# Mutating a minibinder against a cyanobacterial S23 ribosomal protein

The starting design was a 73-residue helical minibinder, modelled against the S23 ribosomal protein from Cyanobacteriota. All structures and binding outcomes here were estimated by computation, and none was measured.

Target sequence: MTEFRNIPEWEKAHELIVAVYQVTGDFPDDELLGLTQQIRLAAAAIPIKIAQGCDRDDREAQLDFLQLAKDAAIEVEYYLLLCYELELLQSSSYDRVVSDVVEVKELLTNKIDKLSRNF

Starting design: SEEEDRRLLEEIAAKMFEAIERGEFEGLSARETYMQFIREIKKAGLLRTELGQKAVGDFAIAYVLWRRAKAAQ

Here is the predicted structure of the unmutated complex.
């Protein structure tokens, strides 16, 4: 396995999962267990899928895993929007974490485009 | 059964939206209103089921859309 910790998109995705855990840590355990788990699992999938792609030798598999990581980032973005609209997140927390998601999406999009052009 | 659970979840959501449309929750925040829906699913014993989790998500979307439509009036 290539060292994924040197990859910018992985590093930012790892920071994002920490931020997601922090903002969802204040959610009521009993009543929002499912929503909390869904957001956290989607966030964790991002760096996991990047690492899986990093372990592949073929470009098509690398692209598939990067797309899966991007899909998970979009899912996190959507859950954050719902939480904000339902007033489960303060505006400052929402803005900060969404900014992290947008950066992750940009890094993944750029990597996907780069690998696709080298066909 | 899953069919009975689905019907109950649909009934809870429909009754909740009827109450929201009647203004019964106007004194409450979006958070408080959404949490009330969650508590109704929990009372039915369905919160930890796949169908209950789906209903939590579906209601969040529907309620956010309703709030946006009301704000446009």
């Amino acid at each position: 396995m290539t060292e994924f910790r040197n990859i910018p998109e992985w590093e930012k995705a790892h920071e994002l999962i920490v931020a997601v855990y922090q903002v969802t840590g204040d959610f009521p355990d009993d009543e929002l267990l499912g929503l909390t788990q869904q957001i956290r699992l989607a966030a964790a999938a991002i760096p996991i899928k990047i690492a899986q792609g990093c372990d592949r030798d073929d470009r098509e598999a690398q692209l598939d895993f990067l797309q899966l990581a991007k899909d998970a980032a979009i899912e996190v973005e959507y859950y954050l929007l719902l939480c904000y609209e339902l007033e489960l997140l303060q505006s400052s927390s929402y803005d900060r974490v969404v900014s992290d998601v947008v950066e992750v999406k940009e890094l993944l999009t750029n990597k996907i485009d780069k690998l696709s052009r080298n066909f | 059964s899953e069919e009975e659970d689905r019907r109950l979840l649909e009934e809870i959501a429909a009754k909740m939206f009827e109450a929201i449309e009647r203004g019964e929750f106007e004194g409450l925040s979006a958070r408080e209103t959404y949490m009330q829906f969650i508590r109704e699913i929990k009372k039915a014993g369905l919160l930890r089921t796949e169908l209950g989790q789906k209903a939590v998500g579906d209601f969040a979307i529907a309620y956010v859309l309703w709030r946006r439509a009301k704000a446009a009036q």

The binder's second and third helices lay across two stretches of the target. At one, binder Ala30, Arg31, Tyr34, Ile61, Tyr63 and Val64 gathered around target Leu82 and Glu85 through Leu88, with a salt bridge from binder Arg68 to Glu85. At the other, binder Met35, Ile38 and Gln53 covered target Glu31, Leu32 and Gly34, while binder Arg39 and Lys42 paired with target Glu31 and Asp30, respectively. Every mutation below was made in the binder.

## R48K

Arg48, in a loop, grazed target Leu33. With R48K, predicted binding stayed about level, and the starting design was retained. Lysine made no lasting contact, which suggested that either positive side chain suited this peripheral site.

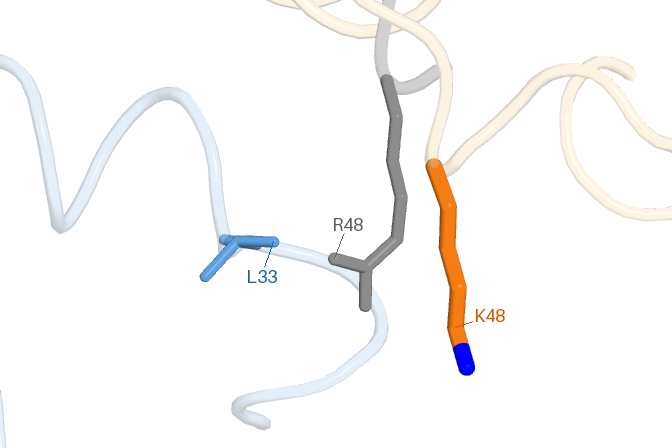
R48K beside target Leu33, with the old side chain in gray, the new one in orange and target residues in blue. Throughout, dashed lines are the polar contacts of just the one model drawn; a bond that most other predictions lack is treated as absent in the text.

## A60M

Ala60, on helix 3, lay just within reach of target Leu82 and Leu86. Of the best design so far and the A60M mutant, the better predicted binder was the former. The mutant could not be placed reliably on the target, perhaps because methionine needed more room than the site offered.

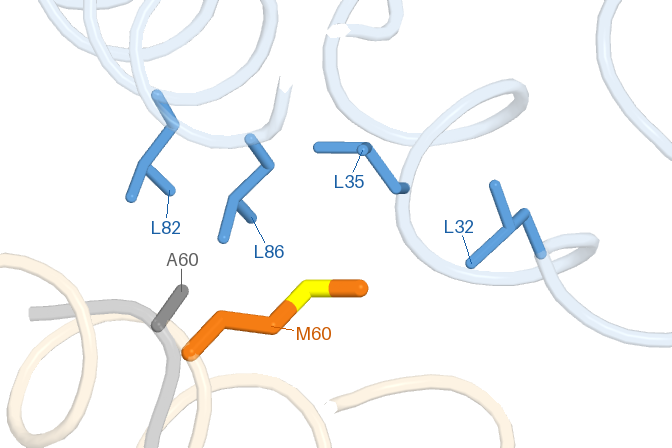
A60M with target Leu32, Leu35, Leu82 and Leu86.

## R31K

Arg31, on helix 2, shared a backbone-to-backbone hydrogen bond with target Leu86 and rested against Glu87 and Leu88. The computed interface for R31K was likely equal to that of the best design so far, so arginine stayed. Lysine preserved all these contacts, presumably because it too is long, flexible and positive.

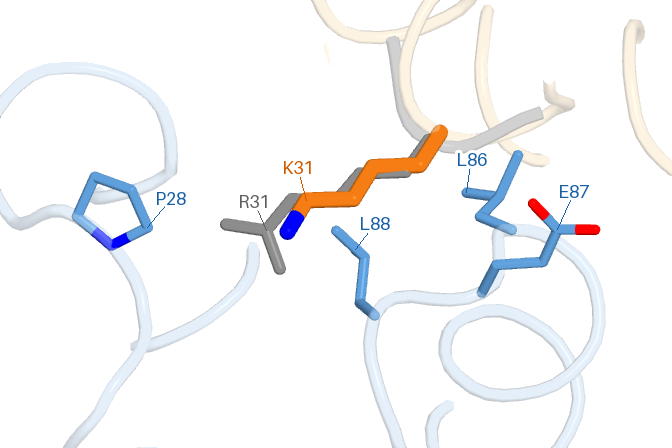
R31K with target Pro28, Leu86, Glu87 and Leu88.

## R31D

R31D replaced the same arginine, alongside target Leu86 through Leu88, with a short acid. This mutant was a far weaker predicted hit than the best design so far. No dependable binding arrangement emerged. Aspartate may have been repelled by target Glu87 while offering less surface for packing.

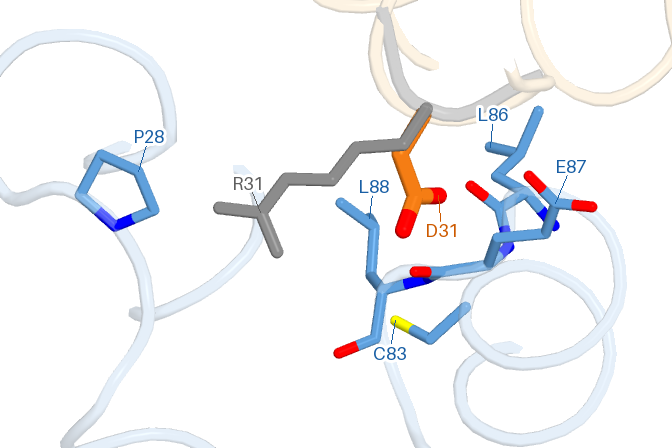
R31D overlaid on the earlier design's pose, near target Leu86, Glu87 and Leu88.

## V56I

Val56, on helix 3, had no consistent contact with the target. Given V56I, predicted binding rose, and the mutation was carried forward. Isoleucine brushed target Glu31 and Leu32, and binder Arg48 took over from Lys42 in the salt bridge to target Asp30. The extra carbon may have improved local packing, though such light contacts explained little.

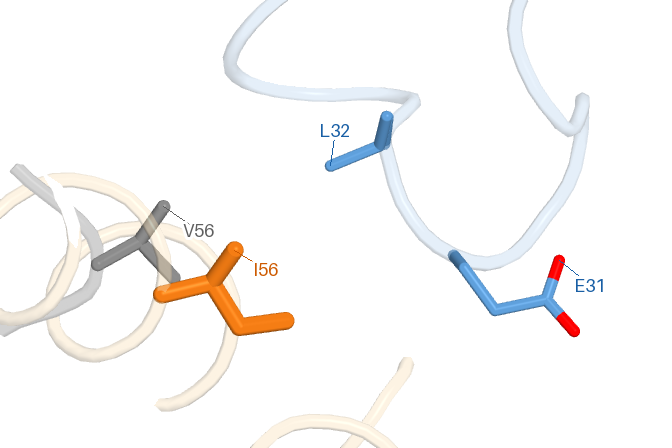
V56I with target Glu31 and Leu32.

## V64Y

Val64, on helix 3, nestled against target Leu82, Glu85 and Leu86. Between V64Y and the best design so far, the prediction favored the existing design by a wide margin. The mutant's position on the target was uncertain, probably because an aromatic ring overfilled a space that fitted valine.

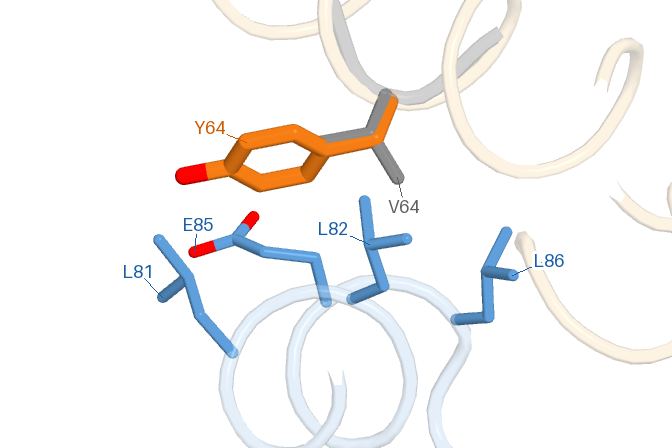
V64Y overlaid on the earlier design's pose, with target Leu81, Leu82, Glu85 and Leu86.

## S29A

Ser29, in the loop before helix 2, lightly touched target Glu87. The modelled interface for S29A was likely better than that of the best design so far, and the mutation joined V56I.

Alanine touched Glu87 just as lightly, but binder Ala30 regained a backbone hydrogen bond to that residue and Arg31 settled against it again. Binder Tyr34 gained a hydrogen bond to target Glu31 and left Leu32. Binder Arg48 lost its salt bridge, and Gln53 its hydrogen bond to the target Gly34 backbone. The benefit seemed indirect, perhaps a reseating of helix 2.

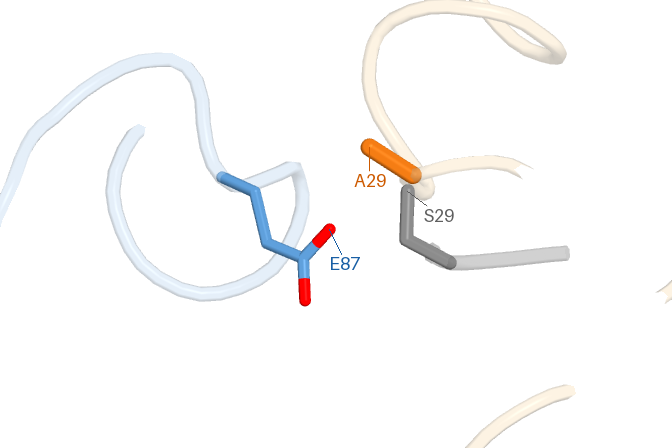
S29A beside target Glu87.

## I38N

Ile38, on helix 2, leaned on target Asp30 and Glu31. The I38N mutant was predicted to be a much weaker hit than the best design so far. Asparagine only skimmed those residues and target Gly34. Even beside two acids, a nonpolar side chain apparently served better, perhaps by covering their carbon atoms.

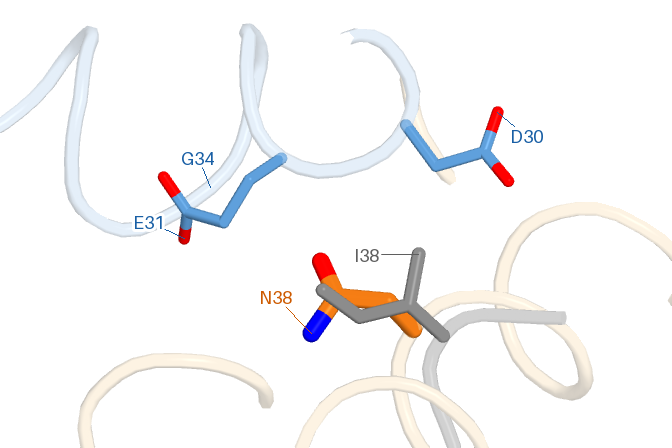
I38N with target Asp30, Glu31 and Gly34.

## A60P

Ala60 now rested against target Leu35. With A60P, predicted binding dropped sharply. Modelling gave no trustworthy complex. Proline lacks the backbone amide hydrogen that a helix uses, so it may have distorted helix 3 as well as crowding the site.

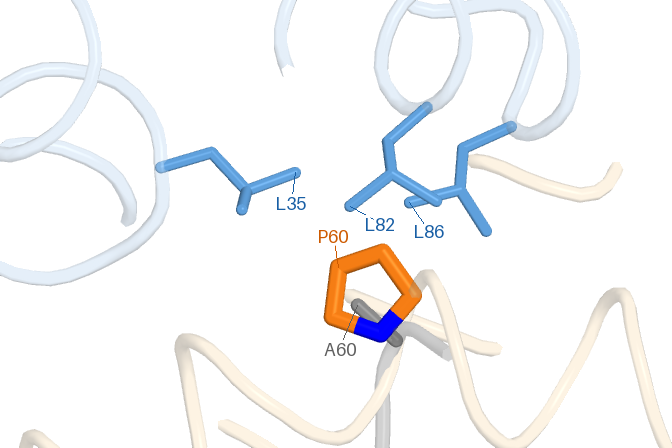
A60P overlaid on the earlier design's pose, with target Leu35, Leu82 and Leu86.

## A60Y

A60Y put an aromatic ring where alanine met target Leu35. Of this mutant and the best design so far, the latter was by far the better predicted binder. The mutant had no well-defined placement, consistent with the shortage of room inferred for methionine.

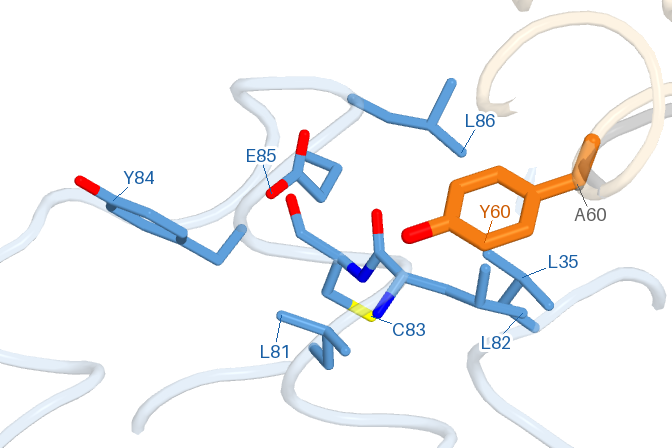
A60Y overlaid on the earlier design's pose, with target Leu35 and Leu81 through Leu86.

## I56T

Ile56, on helix 3, made only glancing contact with target Gly34 at this stage. The computed interface for I56T was likely far worse than that of the best design so far. Threonine still grazed Gly34, but binder Tyr34, Met35 and Ala60 lost their packing against target Leu88, Asp30 and Leu35, respectively. Taken with the valine comparison, this suggested that nonpolar bulk here supported the surrounding interface.

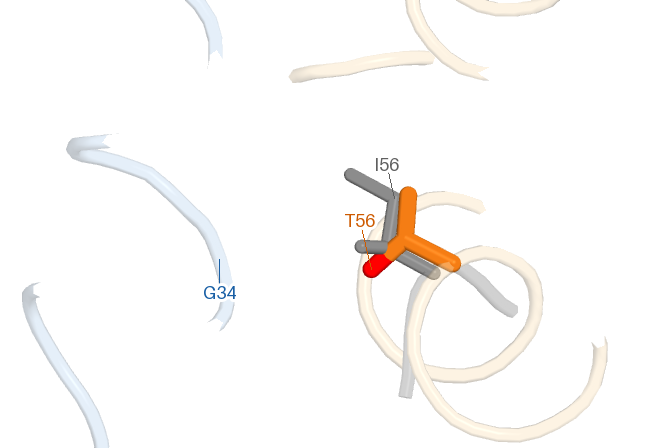
I56T beside target Gly34.

## I61W

Ile61, on helix 3, lay against target Tyr78 and Leu82. The binder with I61W was a weaker predicted hit than the best design so far. Tryptophan kept both contacts, reached target Leu81 and hydrogen-bonded to Tyr78. However, binder Ala60 shifted from target Leu35 to Leu82, binder Gln53 lost its hydrogen bond to target Gln37, and contacts around target Leu33 rearranged. Accommodating the ring may have cost more than it gained.

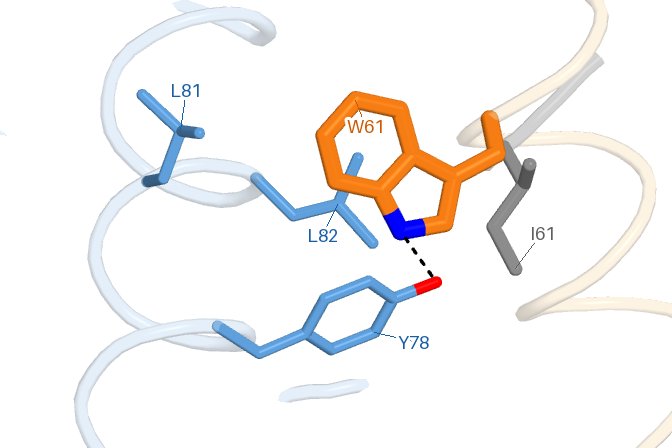
I61W with target Tyr78, Leu81 and Leu82.

## A60V

A60V added two methyl groups to the alanine facing target Leu35. Predicted binding fell steeply. Valine pressed against target Leu82 and Leu86 instead. Although new hydrogen bonds to the target backbone appeared, binder Arg31 lost its packing against target Glu87, and binder Gln53 lost its packing against target Leu33 and its bond to Gln37. Even modest branching seemed enough to displace the binder.

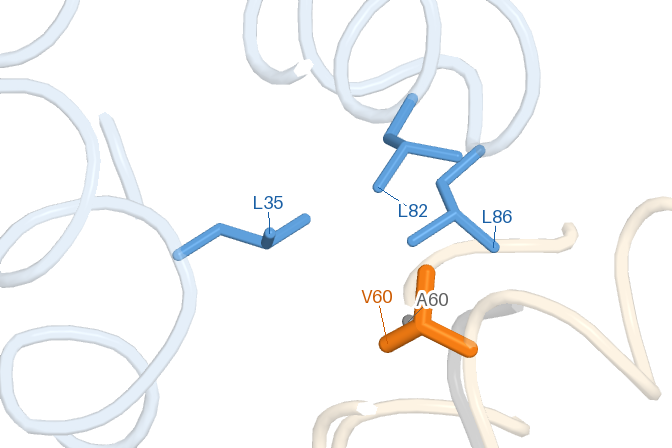
A60V with target Leu35, Leu82 and Leu86.

## R31W

Arg31 still bonded to the backbone of target Leu86 and lay along Glu87 and Leu88. Between R31W and the best design so far, the latter was expected to bind much better. No reliable complex was obtained for the mutant. Like aspartate, tryptophan lacked the flexible, positive side chain that this site appeared to prefer.

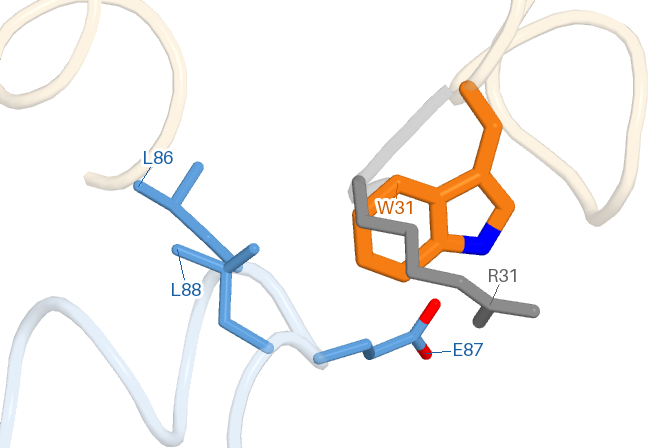
R31W overlaid on the earlier design's pose, with target Leu86, Glu87 and Leu88.

## L47M

Leu47, in a loop, brushed target Asp30 and Leu33. The modelled interface for L47M was likely on a par with that of the best design so far, and leucine was kept. Methionine settled against target Glu31 and Leu33, binder Ile56 closed on target Gly34, and binder Tyr34 bonded to the target Leu35 backbone. Why these additions brought no clear gain was not evident.

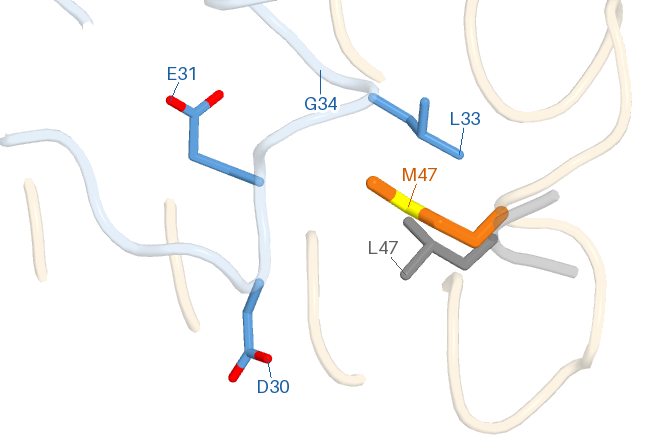
L47M with target Asp30, Glu31, Leu33 and Gly34.

## G57I

Gly57, on helix 3, made no persistent contact with the target. The G57I mutant was a stronger predicted hit than the best design so far and replaced it. Isoleucine fitted against target Gly34, Leu35 and Gln38. Binder Arg67 gained a hydrogen bond to the target Glu85 backbone, while binder Ala60 gave up target Leu35. The new side chain probably filled a gap, and replacing glycine may also have steadied the helix.

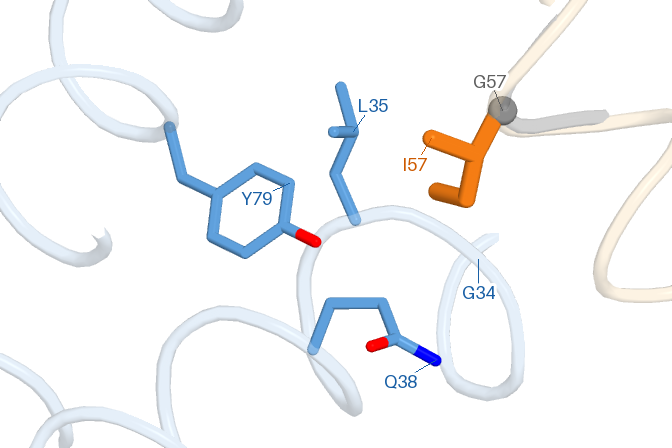
G57I with target Gly34, Leu35, Gln38 and Tyr79.

## The design with S29A, V56I and G57I

The best design overall carried these three mutations. Its interface was modelled with confidence, and its predicted binding ranked far above that of the start.

Final sequence: SEEEDRRLLEEIAAKMFEAIERGEFEGLAARETYMQFIREIKKAGLLRTELGQKAIIDFAIAYVLWRRAKAAQ

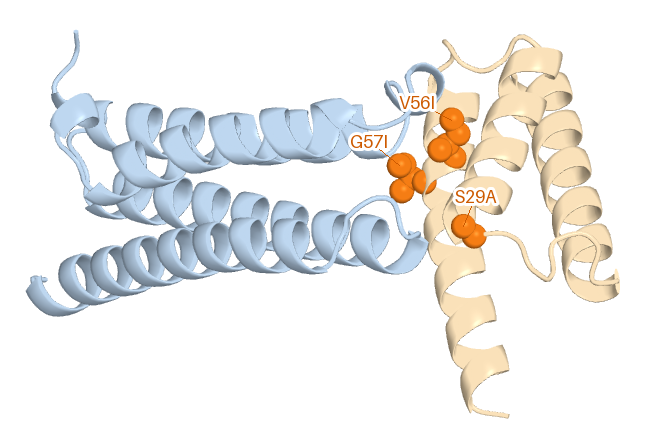
The whole final complex, with the target in pale blue, the binder in pale orange and the side chains changed from the start as orange spheres.

Against this target, the predictions favored nonpolar packing bordered by polar contacts. Binder Ala30, Tyr34, Ile61, Tyr63 and Val64 covered the patch around target Leu82 and Leu86, while binder Met35, Ile38, Gln53 and Ile57 met the stretch from target Pro28 to Gln38. Binder Lys42, Arg67 and Arg68 paired with target Asp30, Glu87 and Glu85, respectively, although no mutant replaced these residues.

On the binder, the preferred side chains were alanine at 29, arginine or lysine at 31, and isoleucine at 38, 56 and 57, while loop positions 47 and 48 tolerated conservative swaps. The predictions argued against aspartate or tryptophan at 31, polar replacements at 38 and 56, large aromatics at 61 and 64, and anything bigger than alanine at 60.